# Substitutions in a minibinder against an MmcB family DNA repair protein

Target, an MmcB family DNA repair protein from Alphaproteobacteria: MAVRPEITLRVTRGVTRLFTELDWSHVTEMPLRSGRRVDVMALDPAGEIIVVEVKSDMADYLADRKWHEYLDFCDRFFFAVAPDFPRDQLPDDPKCGLILADQYEAVIFREAETDKLNAARRKSLTLKLARTAARRLTALLEVPPGQPPA

Starting minibinder, 89 residues: SIRFTLREAKAIAKLSDVLIEKLFGGRLGESERREARHLLNNILSSDSPEEIEENLRKLGARFPGISREQMAEVRRKARAVLEALRARQ

Computed backbone of the complex, before any changes:
């Protein structure tokens, strides 16, 4: 795995465990247009697209203050943070949900208001999610025994 | 603002789900249920009595069928949570 802060890995693990329980299929490190990447993108059983951005500390959050831009790529948006993150510094906006997590579990603490993508955008992102997941599965199946996946 | 442990956040979320069952009994669709949970989590995580009242008004505006008695119960739960969290800080 590439260099990532340990807190980010732990929070991401809690998020993905929660999403597995919810039957929200997901991809981590999801590439978007123009070199942009989101920490987790998920598809719920109803076909809603969810984006999660993990913030490890206030410096990480402050470096990425353009969170509204993520709304173009999802129906629902969440920040995910560890329980000791100063959550009162996060946006107080109905479109900004909140997940609290550690490496074992997570909880959706503030639900995100749905801001539905138009049909063309949803189709495009769903296709990109499927293709990304399929490429990674193919790469994983071709990895020699004992070598970790990319 | 009041900070929560993960255990406390899960307890608040569980209480919200209990209140949804008491208020609506499963009559809500999935989208409406998410809205109700969002509003109830905000009520139960309010930092002050004034915030509780503002968040209760939002709940009532979105779901006008909630009775005065039901709203009073939600208010009592929210104030109890606020007092418990303040006492341990």

The site centred on target strands carrying hydrophobic L100, V107 and F109, bordered by charged residues. In the starting design, binder F4, A9, I12 and S45 surrounded target F109, while binder L6 lay against target P83, L100, D102 and E105. The binder's N-terminal loop ran along target P86, R87 and D88. Its helix 2 hydrogen-bonded to the backbone of target F109 and E111 and reached target E48 and R76.

All structures and binding outcomes described here were computational predictions, and none was measured. Each variant was made from the best design so far, the incumbent, and compared with it. Substitutions always refer to the binder.

## 1. K10->R

Binder K10, in helix 1, lay against target E105 and V107 and formed a salt bridge with the glutamate. With arginine in its place, computed binding was essentially unchanged, and the incumbent stayed. R10 kept the salt bridge and the contact with target V107, suggesting that either long, positive side chain suited this position.

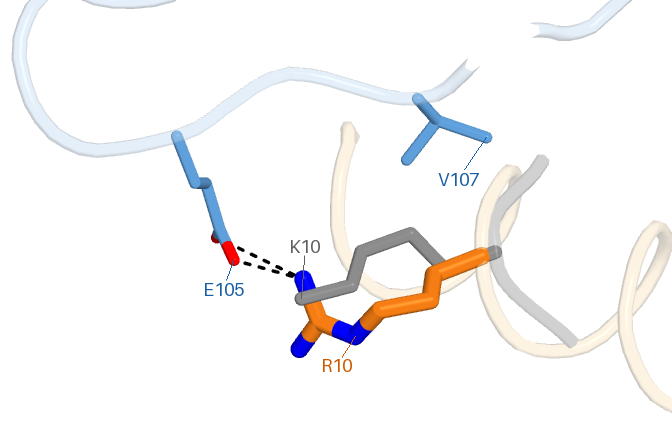
K10->R near target E105 and V107, with the old side chain in gray, the new one in orange and target residues in blue. Each close-up shows one of several predicted models, with close polar atoms joined by dashes; a bond that most other predictions lack is treated as absent in the text.

## 2. F4->D and N42->W

Binder F4, in the N-terminal loop, rested on target R87 and F109, whereas N42 in helix 2 only grazed target R110. The variant ranked worse and was set aside.

W42 lay against target R110, but D4 had no stable partner. The loop's contacts shifted toward target P83, D84 and D102, and binder I2 lost its backbone hydrogen bond to target R87. Replacing a hydrophobic neighbour of target F109 with a short acid was a plausible cause, although the tryptophan may have contributed.

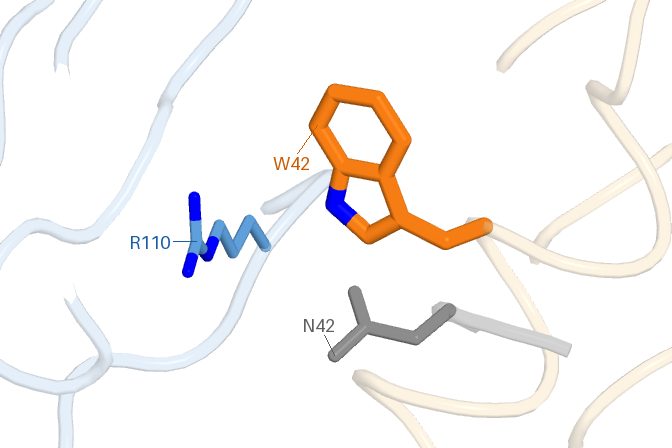
N42->W beside target R110.

## 3. F4->D and R34->E

Aspartate again replaced the phenylalanine that touched target R87 and F109. The second substitution reversed the charge of binder R34, which paired with target E48 from helix 2 while lying against the like-charged target R76. Computed binding fell sharply, and neither substitution was kept.

The variant could not be placed reliably on the target, so no contacts could explain the result. Adding acids near a surface already rich in them may have been unfavourable.

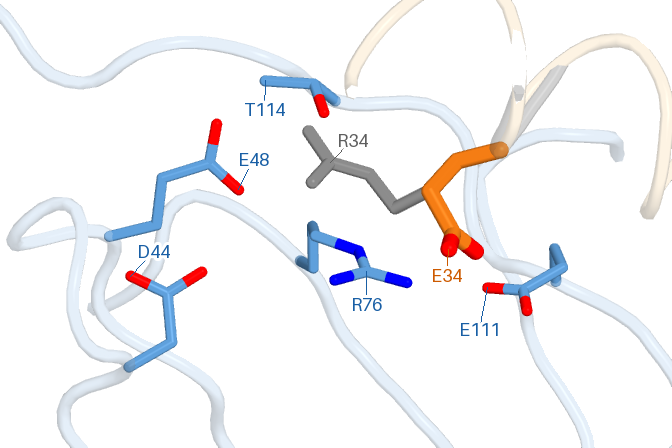
R34->E, with the variant laid onto the earlier design's pose, near target D44, E48, R76, E111 and T114.

## 4. F4->Q and R34->N

Neutral amides replaced the same binder residues, F4 against target R87 and F109, and R34 against target E48 and R76. This variant ranked about level with the incumbent, which was retained.

Q4 hydrogen-bonded to target R87, N34 touched target E111, and binder H38 gained a hydrogen bond to target R110. Binder S1 and I2 lost contacts, and R37 lost its salt bridge to target E111. The contrast with variant 3 suggested that these positions, taken together, tolerated neutral polar groups much better than negative charge.

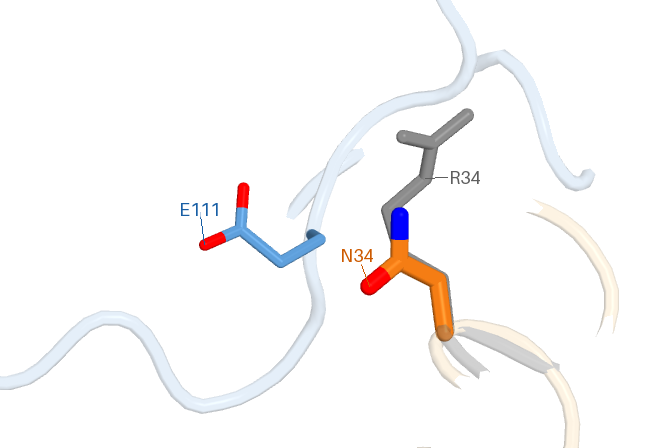
R34->N beside target E111, with the old binder laid onto the new pose.

## 5. F4->L and E35->V

Binder F4 contacted target R87 and F109, while E35 in helix 2 had no consistent partner. The variant was predicted to bind more tightly and became the incumbent.

L4 preserved the phenylalanine's contacts, and V35 reached target E113. Binder H38 now touched target P94, and new hydrogen bonds joined binder R3 to the target D84 backbone and binder N42 to target R110. An aromatic ring thus appeared unnecessary at position 4. Removing an acid near target E113 may also have helped, but the two effects were not separated.

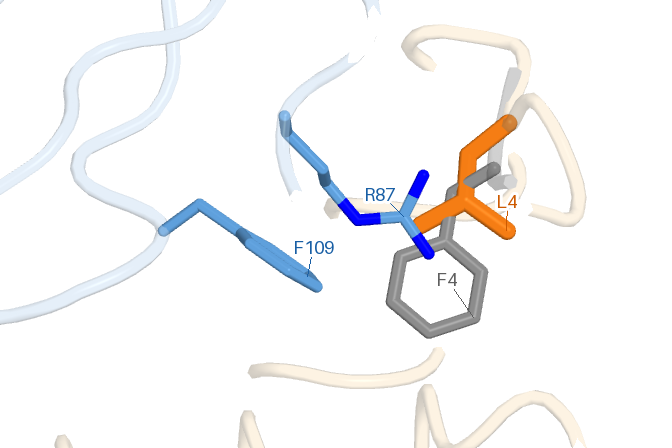
F4->L with target R87 and F109.

## 6. A9->I

The methyl group of binder A9, in helix 1, sat against target F109. Isoleucine was expected to reduce affinity greatly and was not carried forward.

I9 touched more of the hydrophobic patch, reaching target L100 and V107 as well as F109. However, binder S1 and I2 lost their hydrogen bonds to target D88 and R87. The larger side chain probably acted as a wedge in a closely fitted space, unseating the N-terminal loop.

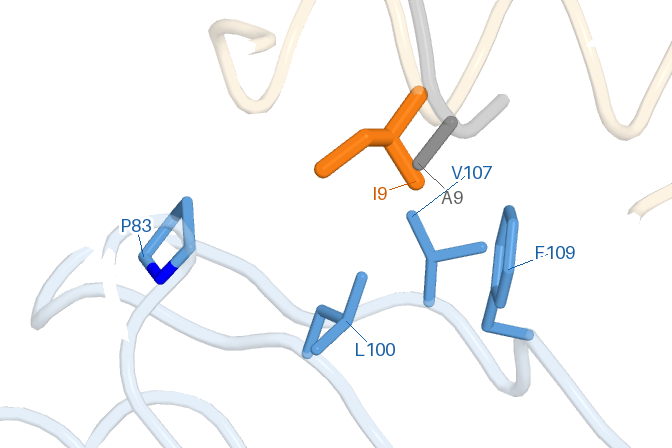
A9->I among target P83, L100, V107 and F109.

## 7. R3->P and I43->V

Binder R3 lay along target D84 and P86 and hydrogen-bonded to the backbone of the former. I43, in helix 2, made no lasting contact with the target. Computed binding rose markedly, and both substitutions entered the incumbent.

P3 only brushed target P83 and R87, and V43 remained without a partner. Elsewhere, binder S1 gained packing and a hydrogen bond with target R87, and binder V35 reached target P94. The benefit therefore seemed indirect. Proline restricts the backbone and may have held the loop in a favourable shape, although V43 could also have adjusted the seating of helix 2.

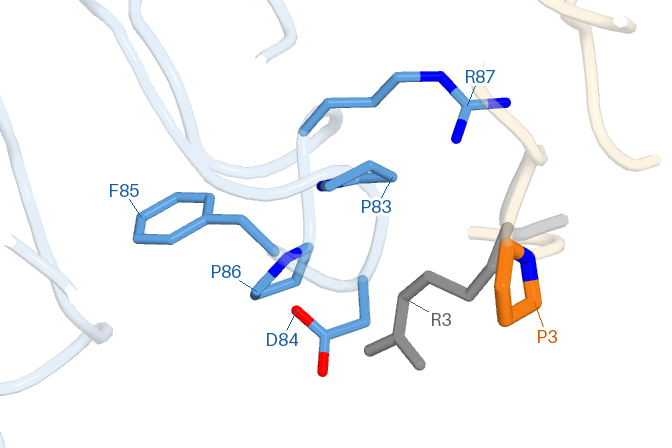
R3->P alongside target residues P83 to R87.

## 8. S45->Y and K58->N

Binder S45 touched target F109 and made a backbone hydrogen bond with target R87, while K58 in helix 3 formed a salt bridge with target D92. The pair had little effect on predicted affinity and was not adopted.

Y45 lay against target R87 and F109 and hydrogen-bonded to the arginine. N58 lost the salt bridge, but binder N42 picked up a hydrogen bond to target D92, so gains and losses may have cancelled.

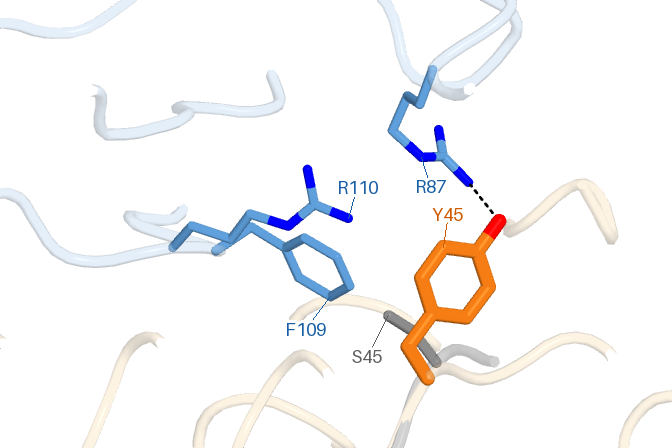
S45->Y with target R87, F109 and R110.

## 9. R34->E and V35->L

In the incumbent, binder R34 paired with target E48, touched target R76 and E111, and hydrogen-bonded to target T114. Binder V35 rested on target P94 and E113. The variant ranked far worse and was discarded.

E34 formed a salt bridge with target R76 and still bonded to target T114. L35 retained only target P94, and binder R37 lost its hydrogen bond to the target I108 backbone. Repulsion from target E48 and E111 may have outweighed the new salt bridge, consistent with variant 3, though a cost from leucine could not be excluded.

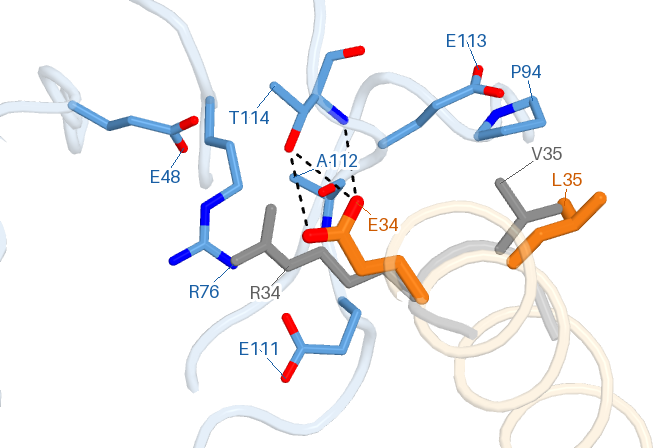
R34->E and V35->L near target E48, R76, P94 and E111 to T114.

## 10. R37->I and H38->E

Both helix 2 residues hydrogen-bonded to the target backbone, R37 at target I108 and F109 and H38 at target E111. The histidine also lay against target P94 and R110. The variant was predicted to bind much more weakly, so the incumbent stood.

Those backbone bonds disappeared, I37 found no stable partner, and binder S1 lost contacts with target R87 and D88. E38 still touched target R110 but sat close to target D92. Charge repulsion and the lost hydrogen bonds were both plausible causes.

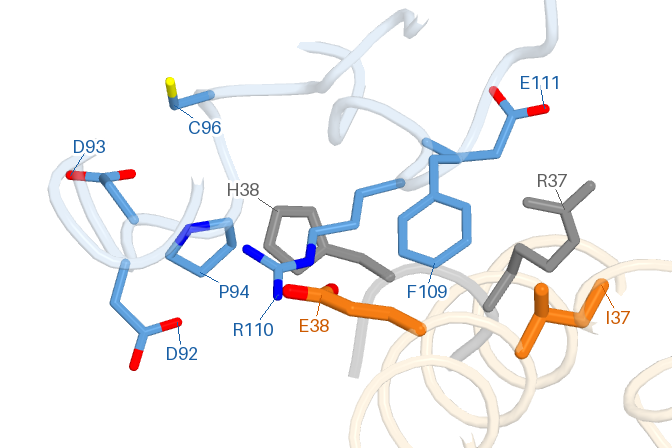
R37->I and H38->E near target D92, P94, F109, R110 and E111.

## 11. A9->M and N42->T

Binder A9 abutted target F109, and N42 hydrogen-bonded to target R110. Together these substitutions were expected to hurt binding severely, and they were dropped.

M9 reached target L100 as well as F109, T42 made no persistent contact, and binder S1 lost hydrogen bonds to target R87 and D88. As in variant 6, bulk at position 9 seemed to disturb the N-terminus, although the lost bond at position 42 may have added to the cost.

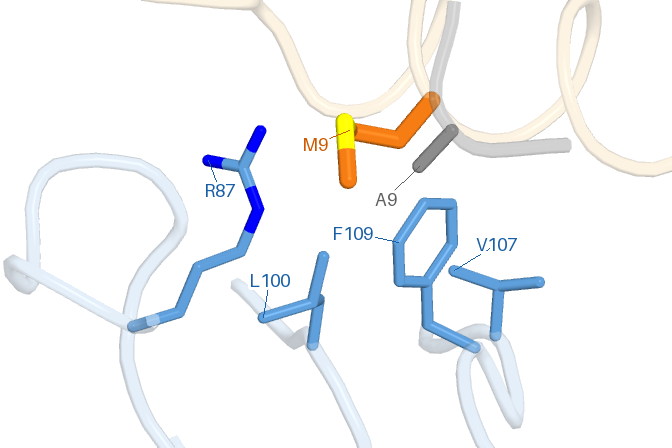
A9->M among target R87, L100, V107 and F109.

## 12. N41->V

Binder N41, in helix 2, lay against target F109 and hydrogen-bonded to its backbone. Valine was expected to enhance affinity, and this variant became the incumbent.

V41 kept the packing without the hydrogen bond, and no new contact appeared. A small hydrophobic group probably suited the neighbourhood of the aromatic ring better than an amide, which must shed water to be buried.

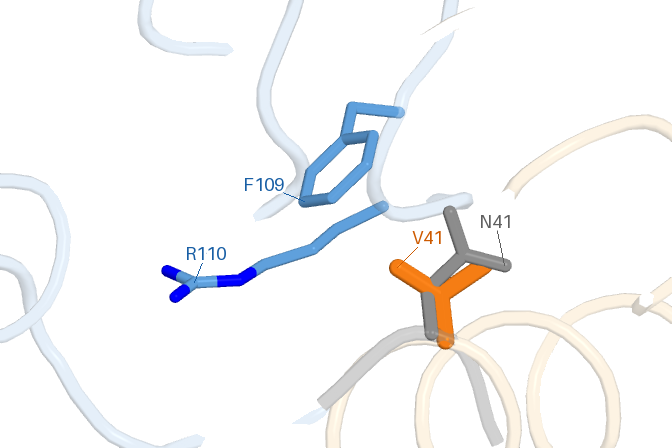
N41->V beside target F109 and R110.

## 13. R37->L

Binder R37 bonded to the backbone of target I108 and F109 and leaned on target E111. Leucine left computed binding about where it was, and arginine was retained.

L37 kept only the contact with target E111, while binder V41 gained one with target R110. The arginine's hydrogen bonds thus appeared dispensable here. This pointed toward H38->E as the larger problem in variant 10, though that variant carried isoleucine at position 37 and still had N41.

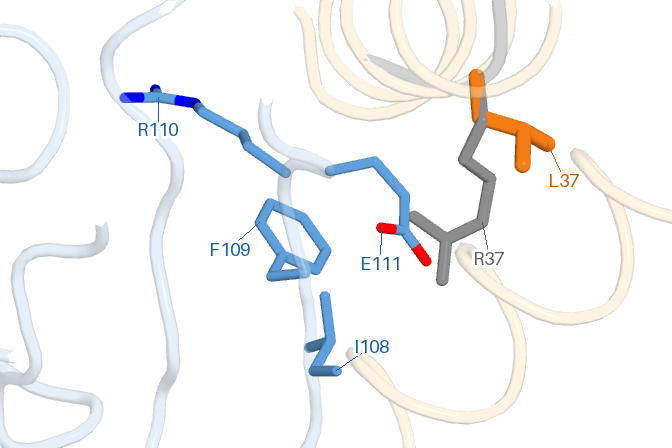
R37->L alongside target residues I108 to E111.

## 14. H38->R and K58->R

Binder H38 touched target P94 and R110 and bonded to the target E111 backbone, while binder K58 paired with target D92. The variant ranked much like the incumbent and did not replace it.

R38 took over the salt bridge to target D92 and hydrogen-bonded to the backbone of target D93, P94, C96 and E111. Meanwhile, R58 disengaged and binder V35 lost target P94 and E113. These losses may have offset the richer polar network.

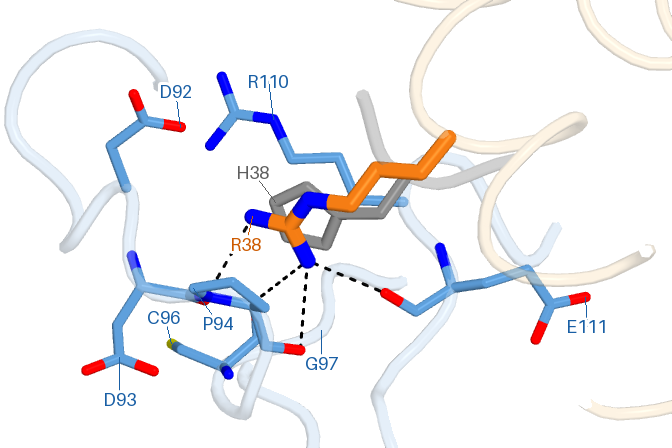
H38->R near target D92, D93, P94, C96, R110 and E111.

## 15. A13->V

Binder A13, in helix 1, made only glancing contact with target V107 and I108. Predicted affinity held roughly steady with valine, and the incumbent was unchanged.

V13 reached target F109, while binder R37 exchanged its bond to that residue's backbone for a salt bridge with target E111. Position 13 apparently had room for modest enlargement, but filling it brought no clear benefit.

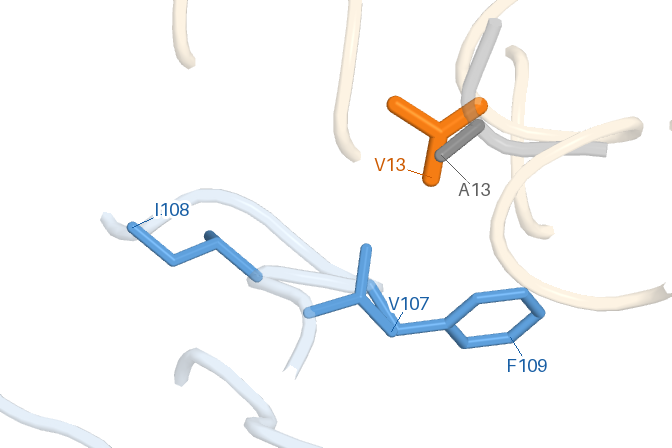
A13->V with target V107, I108 and F109.

## 16. R34->N

Binder R34 still engaged target E48, R76, E111 and T114. Asparagine was expected neither to help nor to hurt appreciably, and it was not kept.

N34 touched only target E111, and binder S31 gained a hydrogen bond to the target T114 backbone. As in variant 4, the salt bridge to target E48 seemed expendable, perhaps because repulsion from target R76 had offset its value.

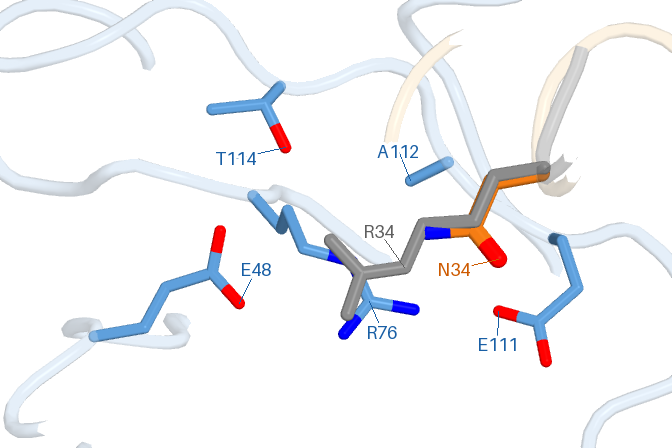
R34->N near target E48, R76, E111, A112 and T114.

## Final design and target preferences

The best design was variant 12, which carried R3->P, F4->L, E35->V, N41->V and I43->V. It ranked far better than the starting design, and its interface was predicted with confidence.

Final sequence: SIPLTLREAKAIAKLSDVLIEKLFGGRLGESERRVARHLLVNVLSSDSPEEIEENLRKLGARFPGISREQMAEVRRKARAVLEALRARQ

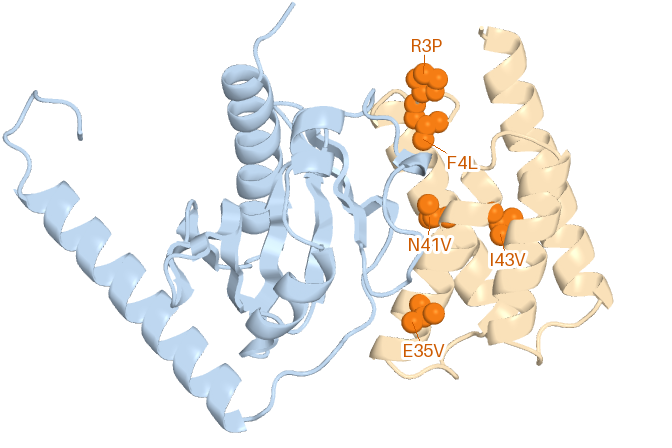
The final complex, with the target in pale blue, the binder in pale orange and side chains that differ from the start as orange spheres.

The predictions favoured a close, mostly hydrophobic fit around target F109, supplied by binder L4, A9, I12, V41 and S45. Position 9 did best as alanine, and position 41 preferred valine to asparagine. Binder L6, which like I12 was never varied, covered the adjacent patch at target L100, and either lysine or arginine at position 10 paired with target E105. The best designs also kept binder S1 and I2 against target R87 and D88, with proline at position 3, whose contribution was not separated from that of V43.

Along helix 2, the predictions favoured valine at position 35, introduced together with L4. They accepted arginine or asparagine at 34, arginine or leucine at 37, and histidine or arginine at 38, while both variants that replaced N42 ranked lower, each with another substitution present. The features to avoid were bulk at position 9 and, on the evidence of paired substitutions only, acids at positions 4, 34 and 38. Extra contacts did not raise computed binding when they came at the expense of the N-terminal loop's hold on the target.